# Designing an antibody against a Treponema DUF2442 protein

The target is a DUF2442 domain-containing protein from Treponema, possibly just one domain of it.

Target sequence: MNSVWTVKNVKPLNGYRLLLTFEQGVKKIFDMKPYLEYPMYKPLADVSLFNSVCTNGQTAVWNDDIDIAPETLYENGVLYIEN

Starting antibody Fv: VH: EVQLVESGAEVKKPGSSVKVSCKASGGSFDKYRFSWVRQAPGQGLEWMGGIFPRYDTTNYAQKFQGRVTITADRSTSTVYMELSGLRSEDTAVYYCARLPYRWQSPDEALWGRGTLVTVSS VL: QSVLTQPPSASGTPGQRVTISCSGSSSYIRVMDFYWYQQLPGTAPKLLIYRNNQRPSGVPDRFSGSKSGTSASLAISGLRSEDEADYYCATLDVRTDRWVFGGGTKLTVL

Co-folded model of the target and the binder:
Amino acid sequence: MNSVWTVKNVKPLNGYRLLLTFEQGVKKIFDMKPYLEYPMYKPLADVSLFNSVCTNGQTAVWNDDIDIAPETLYENGVLYIEN
Amino acid sequence: EVQLVESGAEVKKPGSSVKVSCKASGGSFDKYRFSWVRQAPGQGLEWMGGIFPRYDTTNYAQKFQGRVTITADRSTSTVYMELSGLRSEDTAVYYCARLPYRWQSPDEALWGRGTLVTVSS
Amino acid sequence: QSVLTQPPSASGTPGQRVTISCSGSSSYIRVMDFYWYQQLPGTAPKLLIYRNNQRPSGVPDRFSGSKSGTSASLAISGLRSEDEADYYCATLDVRTDRWVFGGGTKLTVL
């Protein structure tokens, strides 16, 4: 049921970025800014909507009607290493 | 019961336009993305475009860009597809559908029974 | 242009396992989910597989899907005569927000 790319936690960061925690505790930063040019993500340019992101137990979801494939977040996210 | 009901079959002349409606029953019309998919006789499925009524955002297949207009009326829970500049090769069954949108439940995916549009001289 | 290529036909005998392939021509397909539809004669398509390998309620587990790179496969085990239909793969192109359907595969049960 749960995959390595299951999003357990998501936090919005400045500059349309996401801090994601995946199933096994791996953390990545994902840059949403390039995706805002695509029709399905254009509403997220509204910072208030962008900052409403949460997990539905599988992936990042905004306002229960905009989502993104967790594989995309996992494969294209940059590994986050706390200092 | 949740259903998608398209308007009735139409016969059109080349060069004219057709506007097909799709009434959605059952609940929150705004939360679903609706698509139009057509199928010419003996041919495969061809996605034409879609609309997300909540944000009134549309997207069209490149082949139909400039010829197709998809709209929604939230007060009647109805989606429309208008195709202009009709040609004989536009003869097809036109389906209204709620296609699975990534992480939405597939149990909310739904197809209408389709409506035939015939373009003949 | 993104294209999903399917064999135009496939066949099997009752009880066999058959597979239907779906090959993408775009590197973006590696990050997209594949969907499979069954279309019985004279009916609207019915969703068989979503998100590569998931079955909707009411679809028997003899239908299974898989994905490898830019290719997807539908497998039907325990083939039955009522499985004779057209089968389509599809994907949502995340860059354009456009659905793409494969050309379809006519499955004949011999």

The modelled site on the target includes a largely hydrophobic stretch from Tyr38 to Tyr41 and an acid-rich stretch from Asp64 to Glu71. All structures and outcomes here are predictions, not experimental measurements.

Binder positions belong to VH or VL, and numbering is sequential along each chain. Each candidate is compared with the parent sequence, the best design so far, and its replacements carry forward only if it ranks better.

## Candidate 1

Problem: The starting antibody has no reliable pose, so its contacts are unknown. What does VH Y55Q, in CDR-H2, do?

Solution: It ranks worse. The pose remains uncertain, leaving no contacts to explain why.

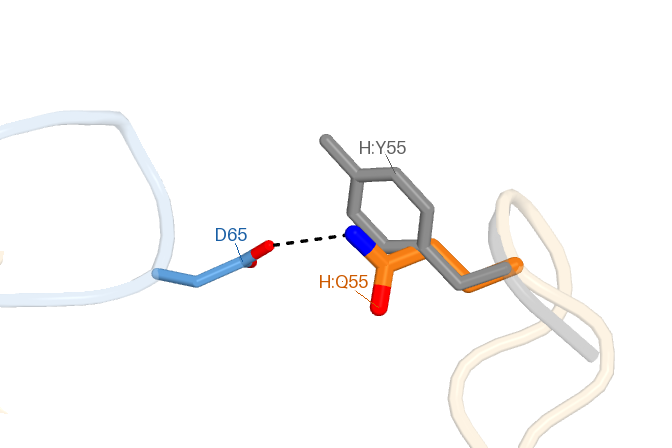
VH Y55Q near target Asp65, with the old binder laid onto the new pose (old side chain gray, new orange, target residues blue). Dashes in these pictures mark polar contacts in a single prediction; some don't hold up in repeat predictions, and the text doesn't count them.

## Candidate 2

Problem: VH R54Q + Y55L + Y101L and VL V94L put leucine or glutamine into CDR-H2, CDR-H3 and CDR-L3. How do they fare?

Solution: The calculation disfavors them. With no dependable pose, the cause is unclear.

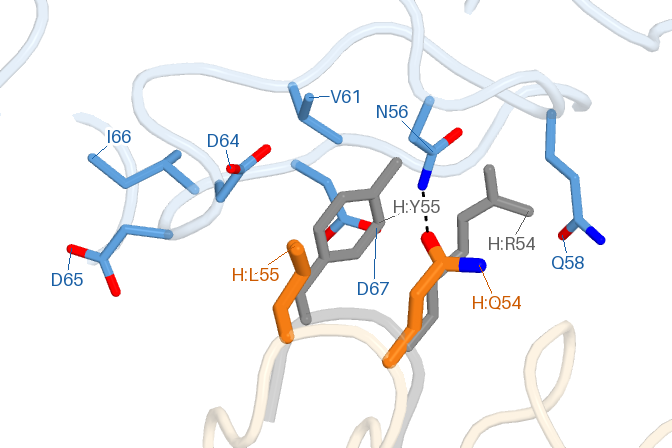
VH R54Q + Y55L near target Asp64 to Asp67, with the old binder overlaid on the new pose.

## Candidate 3

Problem: What happens when VL L92K gives a hydrophobic CDR-L3 position a positive charge?

Solution: This is a poorer predicted binder, and its placement is too uncertain to suggest a reason.

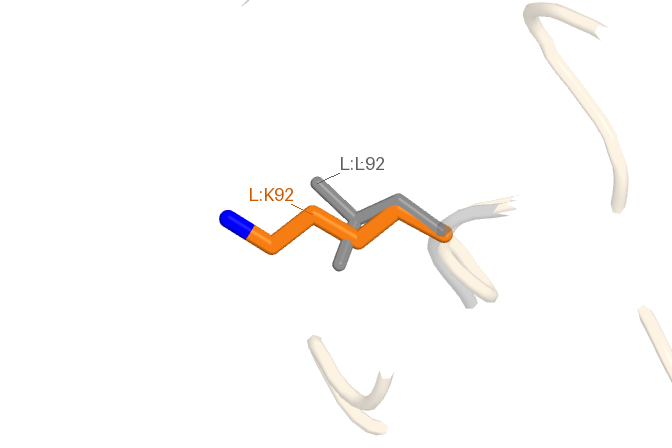
VL L92K, with the old binder overlaid on the new pose and no target residue nearby.

## Candidate 4

Problem: VL D97F trades an acid in CDR-L3 for an aromatic ring. Where does it rank?

Solution: It ranks worse than the parent sequence, again without trustworthy contacts to interpret.

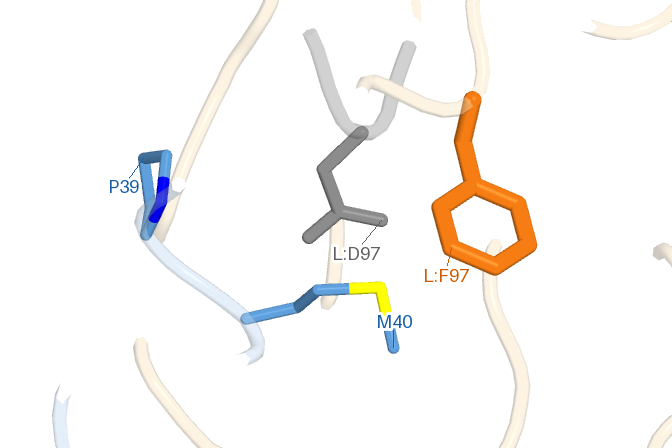
VL D97F beside target Pro39 and Met40.

## Candidate 5

Problem: VH Y32G removes an aromatic side chain from CDR-H1. What follows?

Solution: The candidate ranks far better and becomes the parent sequence. A well-defined pose appears, although VH Gly32 makes no persistent target contact. The benefit is probably indirect: less bulk or a freer backbone may let neighboring loops settle against the target.

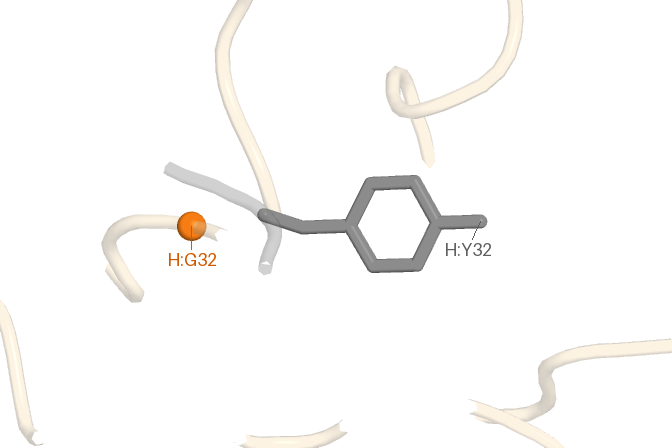
VH Y32G, with no target residue close enough to draw.

## Candidate 6

Problem: VH Arg102 hydrogen-bonds to the backbone of target Asp64 and lies against Asp65 and Asp67, while VH Pro106 and VL Val31 make no lasting contact. How does VH R102L + P106K with VL V31R compare?

Solution: It is a better predicted binder, and all three replacements carry forward. VH Leu102 rests on target Asp65, Ile66 and Asp67, and VL Arg31 reaches target Glu71. VH Lys106 has no regular partner, and VH Gln104 loses its hydrogen bond to target Gln58. Added hydrophobic contact and positive charge may suit this acidic surface, but no replacement is tested alone.

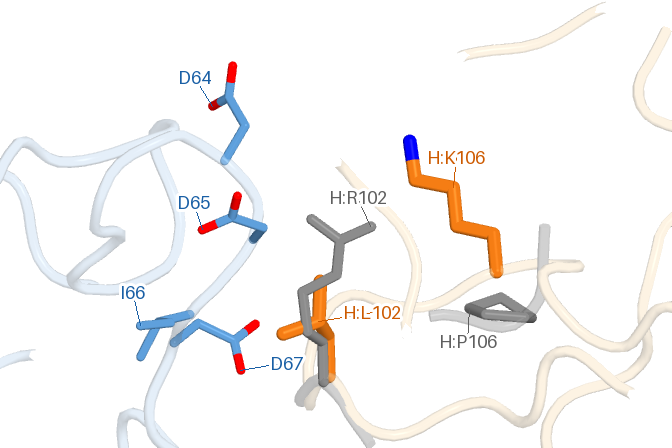
VH R102L + P106K, with target Asp64 to Asp67.

## Candidate 7

Problem: VL Arg31 touches target Glu71 and VL Arg95 touches target Tyr38, whereas VH Gly32 and VL Phe34 lack stable contacts. What comes of VH G32Y with VL R31V + F34M + R95L?

Solution: The combination ranks far worse, and the pose becomes unreliable. Restoring VH Tyr32 is a plausible cause, given candidate 5, though the other replacements may contribute.

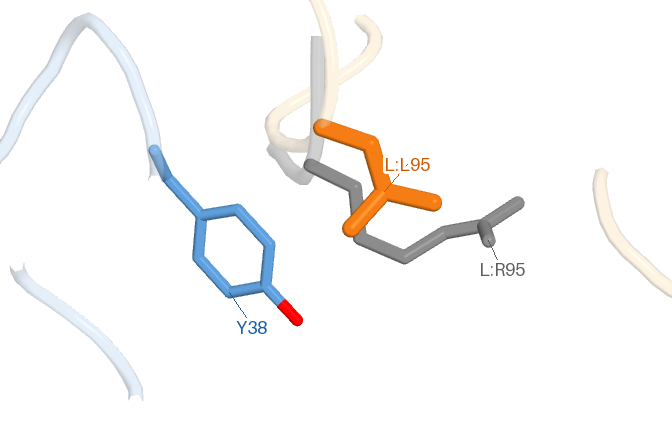
VL R95L beside target Tyr38.

## Candidate 8

Problem: VL Arg95 leans on target Tyr38. What does VL R95Q do by itself?

Solution: It gives a far poorer predicted binder. The glutamine keeps no consistent contact, and VH Tyr55 loses its hydrogen bond to target Asn63. A long, positive side chain probably suits the target's aromatic ring better than a shorter, neutral amide.

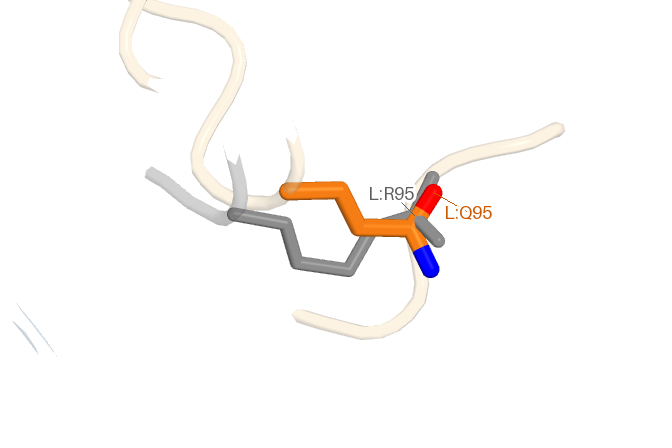
VL R95Q, with the old binder overlaid on the new pose and no target residue nearby.

## Candidate 9

Problem: VL Arg30, in CDR-L1, grazes target Asn76. How does VL R30A rank?

Solution: It ranks far worse, with no credible pose. So light a contact does not explain the drop; the arginine may support the loop or complement the target's negative charge.

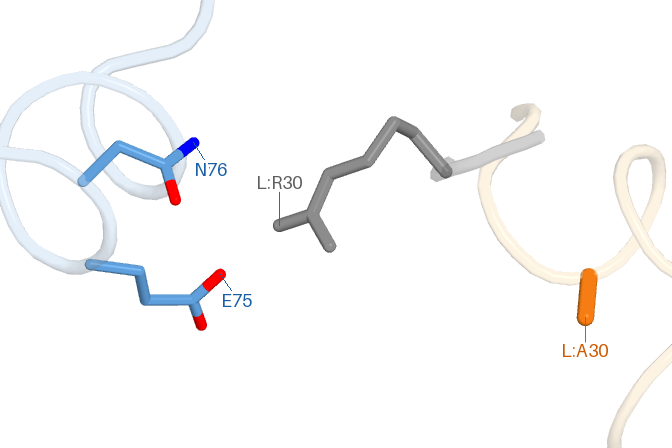
VL R30A laid onto the earlier pose, near target Glu75 and Asn76.

## Candidate 10

Problem: VH Leu102 covers target Asp65 to Asp67, VH Gln104 hydrogen-bonds to target Asn56 and Asp67, and VL Arg31 meets target Glu71. What is the effect of VH L102E + Q104I with VL R31S?

Solution: The set is disfavored by the calculation. VH Glu102 touches target Met40 but sits near Asp67, where like charges probably repel. VH Ile104 contacts target Val61 and Asp67, keeping the backbone hydrogen bond to Asp67 but losing the side-chain bonds. VL Ser31 disengages. Elsewhere, VH Arg54 meets target Asp65 and VL Arg51 gains a salt bridge to target Glu71, apparently without compensating.

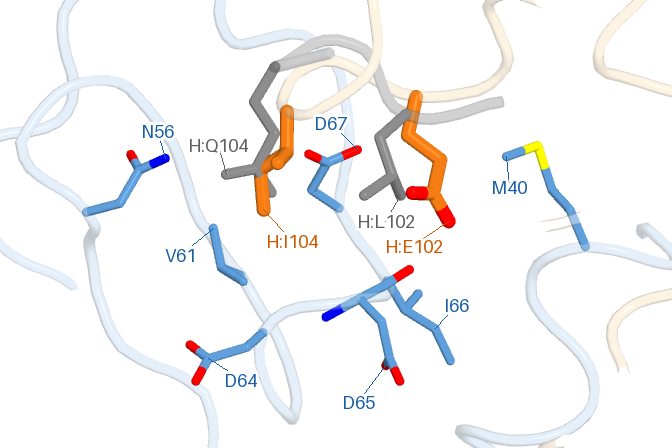
VH L102E + Q104I among target residues including Met40, Val61 and Asp67.

## Candidate 11

Problem: VH Arg33, in CDR-H1, hydrogen-bonds to the backbone of target Asp65. What happens with VH R33K?

Solution: The calculation strongly disfavors it, and the pose turns uncertain. Since lysine keeps the charge, arginine's reach and hydrogen-bonding geometry probably matter.

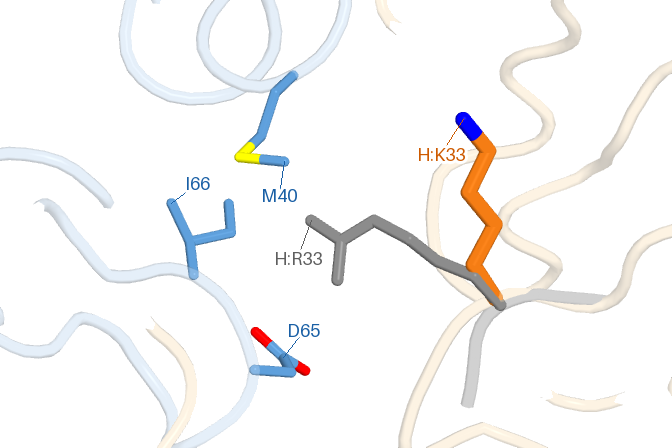
VH R33K laid onto the earlier pose, near target Met40, Asp65 and Ile66.

## Candidate 12

Problem: VH Asp30 brushes target Asp65, VH Leu102 spans target Asp65 to Asp67, and VL Asp97 sits against target Pro39 and Met40. How does VH D30S + L102I with VL D97N fare?

Solution: It ranks far worse. The pose shifts: VH Ser30 has no lasting contact, VH Ile102 only skims target Asp64, Asp65 and Asp67, and VL Asn97 retains just Met40. VH Tyr55 also loses its packing against target Asp65, and VH Gln104 its bond to target Asn56. Isoleucine's branching near the backbone may fit poorly, but its effect is not isolated.

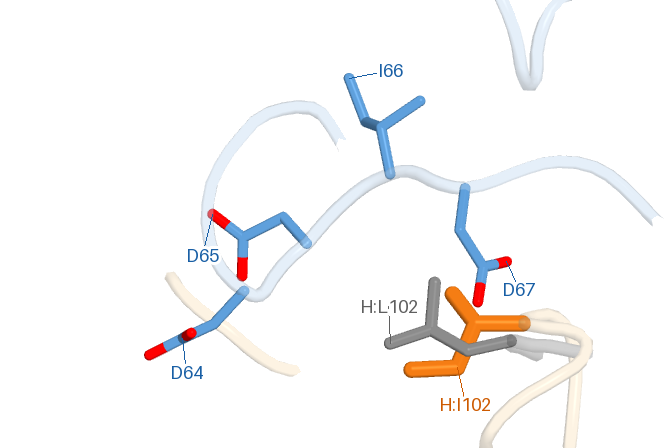
VH L102I beside target Asp64 to Asp67.

## Candidate 13

Problem: VH Tyr101 and VL Asp97 both touch target Met40, and VH Leu102 lies along target Asp65 to Asp67. VH Trp103 contacts target Gln58, Thr59, Ala69 and Pro70. What results from VH Y101E + L102R + W103Y with VL D97E?

Solution: The result is a far poorer predicted binder without a settled pose. Disrupted CDR-H3 packing is a likely reason, though no single replacement can be blamed.

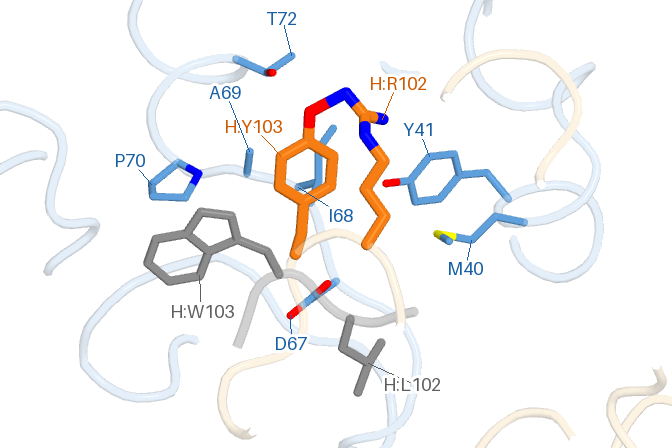
VH L102R + W103Y laid onto the earlier pose, near target Met40, Tyr41 and Asp67 to Pro70.

## Candidate 14

Problem: VH Lys31 forms a salt bridge with target Asp64, and VH Gln104 bonds to target Asn56 and Asp67. VL Arg95 meets target Tyr38, and VL Asp97 meets target Pro39 and Met40. Where does VH K31T + Q104R with VL R95K + D97S rank?

Solution: It ranks better and becomes the parent sequence. VH Arg104 takes over the salt bridge to target Asp64 and hydrogen-bonds to that residue's backbone, while its own backbone still bonds to Asp67. VH Thr31 rests on target Asp65. VL Lys95 stays against target Tyr38, now joined by VL Val94, and VL Ser97 keeps its predecessor's contacts while adding a hydrogen bond to the Met40 backbone. The new polar bonds may explain the gain, but their contributions cannot be separated.

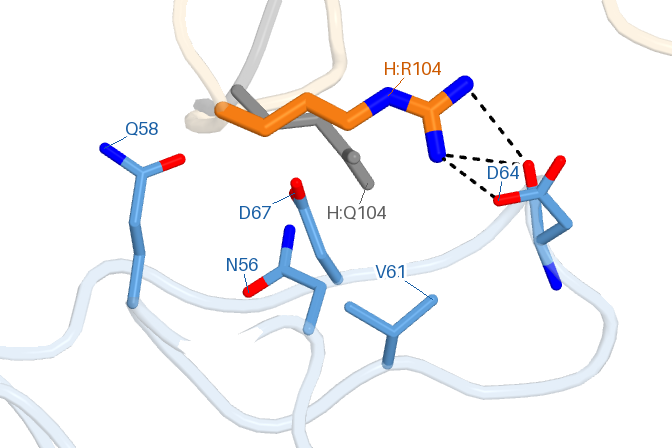
VH Q104R among target Asn56, Gln58, Val61, Asp64 and Asp67.

## Candidate 15

Problem: VL Val94 nestles against target Tyr38. What does VL V94H do?

Solution: It is strongly disfavored by the calculation. The histidine merely brushes target Met40 and Tyr41, while VH Thr31, Asn59 and Arg104 lose packing against target Asp65, Pro39 and Asp64, respectively. The larger, more polar ring may unsettle the wider interface.

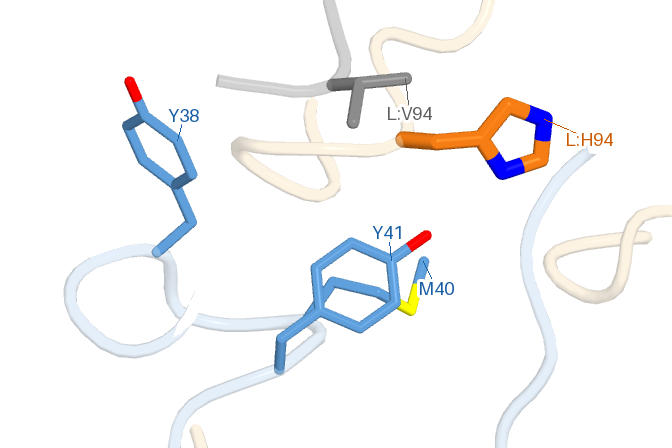
VL V94H beside target Tyr38, Met40 and Tyr41.

## Candidate 16

Problem: VL Lys95 also contacts target Tyr38. How does VL K95W compare?

Solution: This candidate ranks worse. The tryptophan touches target Tyr35, Tyr38 and Tyr41 and forms a backbone-to-backbone hydrogen bond with Met40, which VH Arg33 now contacts. However, VL Leu92, Val94 and Ser97 lose their respective contacts with target Met40, Tyr38 and Pro39. The bulky ring seems to gain contacts at its neighbors' expense.

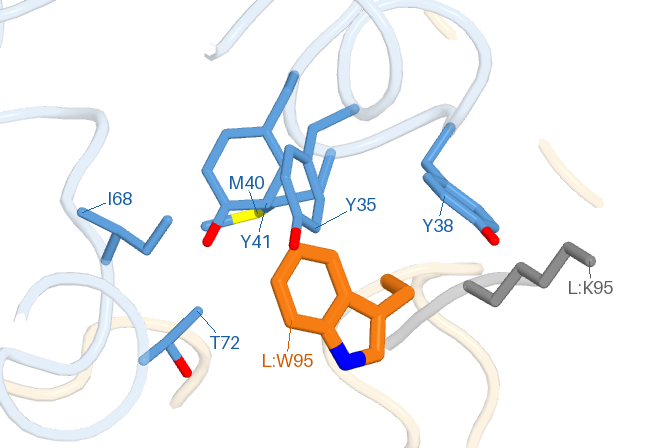
VL K95W among target residues including Tyr35, Tyr38, Met40 and Tyr41.

## Candidate 17

Problem: VH Trp103 lies against target Gln58, Thr59, Ala69 and Pro70, and hydrogen-bonds to Glu71 and, through its backbone, Asp67. What follows from VH W103L?

Solution: A far poorer predicted binder results, with no reliable pose. Leucine probably cannot cover the same surface, and it lacks the indole's hydrogen-bond donor.

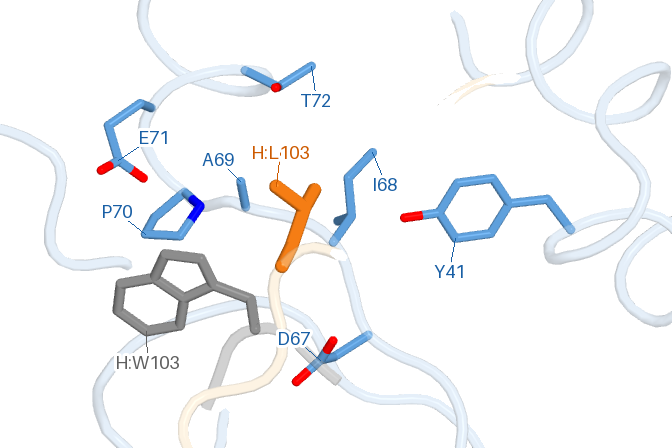
VH W103L laid onto the earlier pose, near target Tyr41 and Asp67 to Thr72.

## The final design

Candidate 14 is the best overall and ranks far better than the start. It carries VH K31T + Y32G + R102L + Q104R + P106K and VL V31R + R95K + D97S.

Final sequence: VH: EVQLVESGAEVKKPGSSVKVSCKASGGSFDTGRFSWVRQAPGQGLEWMGGIFPRYDTTNYAQKFQGRVTITADRSTSTVYMELSGLRSEDTAVYYCARLPYLWRSKDEALWGRGTLVTVSS VL: QSVLTQPPSASGTPGQRVTISCSGSSSYIRRMDFYWYQQLPGTAPKLLIYRNNQRPSGVPDRFSGSKSGTSASLAISGLRSEDEADYYCATLDVKTSRWVFGGGTKLTVL

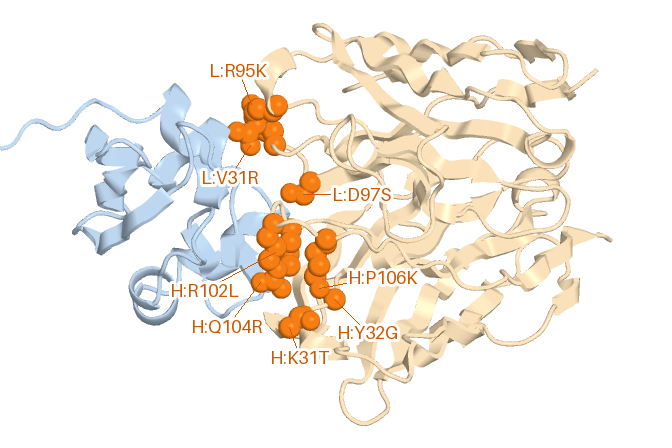
The final complex, with the target pale blue, the binder pale orange and side chains that differ from the start as orange spheres.

## What this target wants

Along the target's acid-rich stretch, the predictions favor a CDR-H3 combining packing with charge: leucine at VH 102, tryptophan's broad ring at VH 103 and arginine at VH 104. In CDR-H2, VH Phe52 and Tyr55 cover target Asp65 and Ile66, while VH Arg54 forms a salt bridge with Asp65.

Against target Tyr38 to Met40, they favor compact, hydrophobic VL Val94, long, positive VL Lys95 and small, polar VL Ser97, supported by VL Leu92, VH Asn59 and VH Tyr101. The preferences at VH 102, VH 104 and VL 97 rest only on combined replacements.

Residues with little direct contact matter too: the calculation favors glycine over tyrosine at VH 32, and keeping arginine at VH 33 and VL 30. It argues against shrinking VH Trp103, putting bulky rings at VL 94 or 95 or glutamine at VL 95, and, more tentatively, placing an acid beside target Asp67.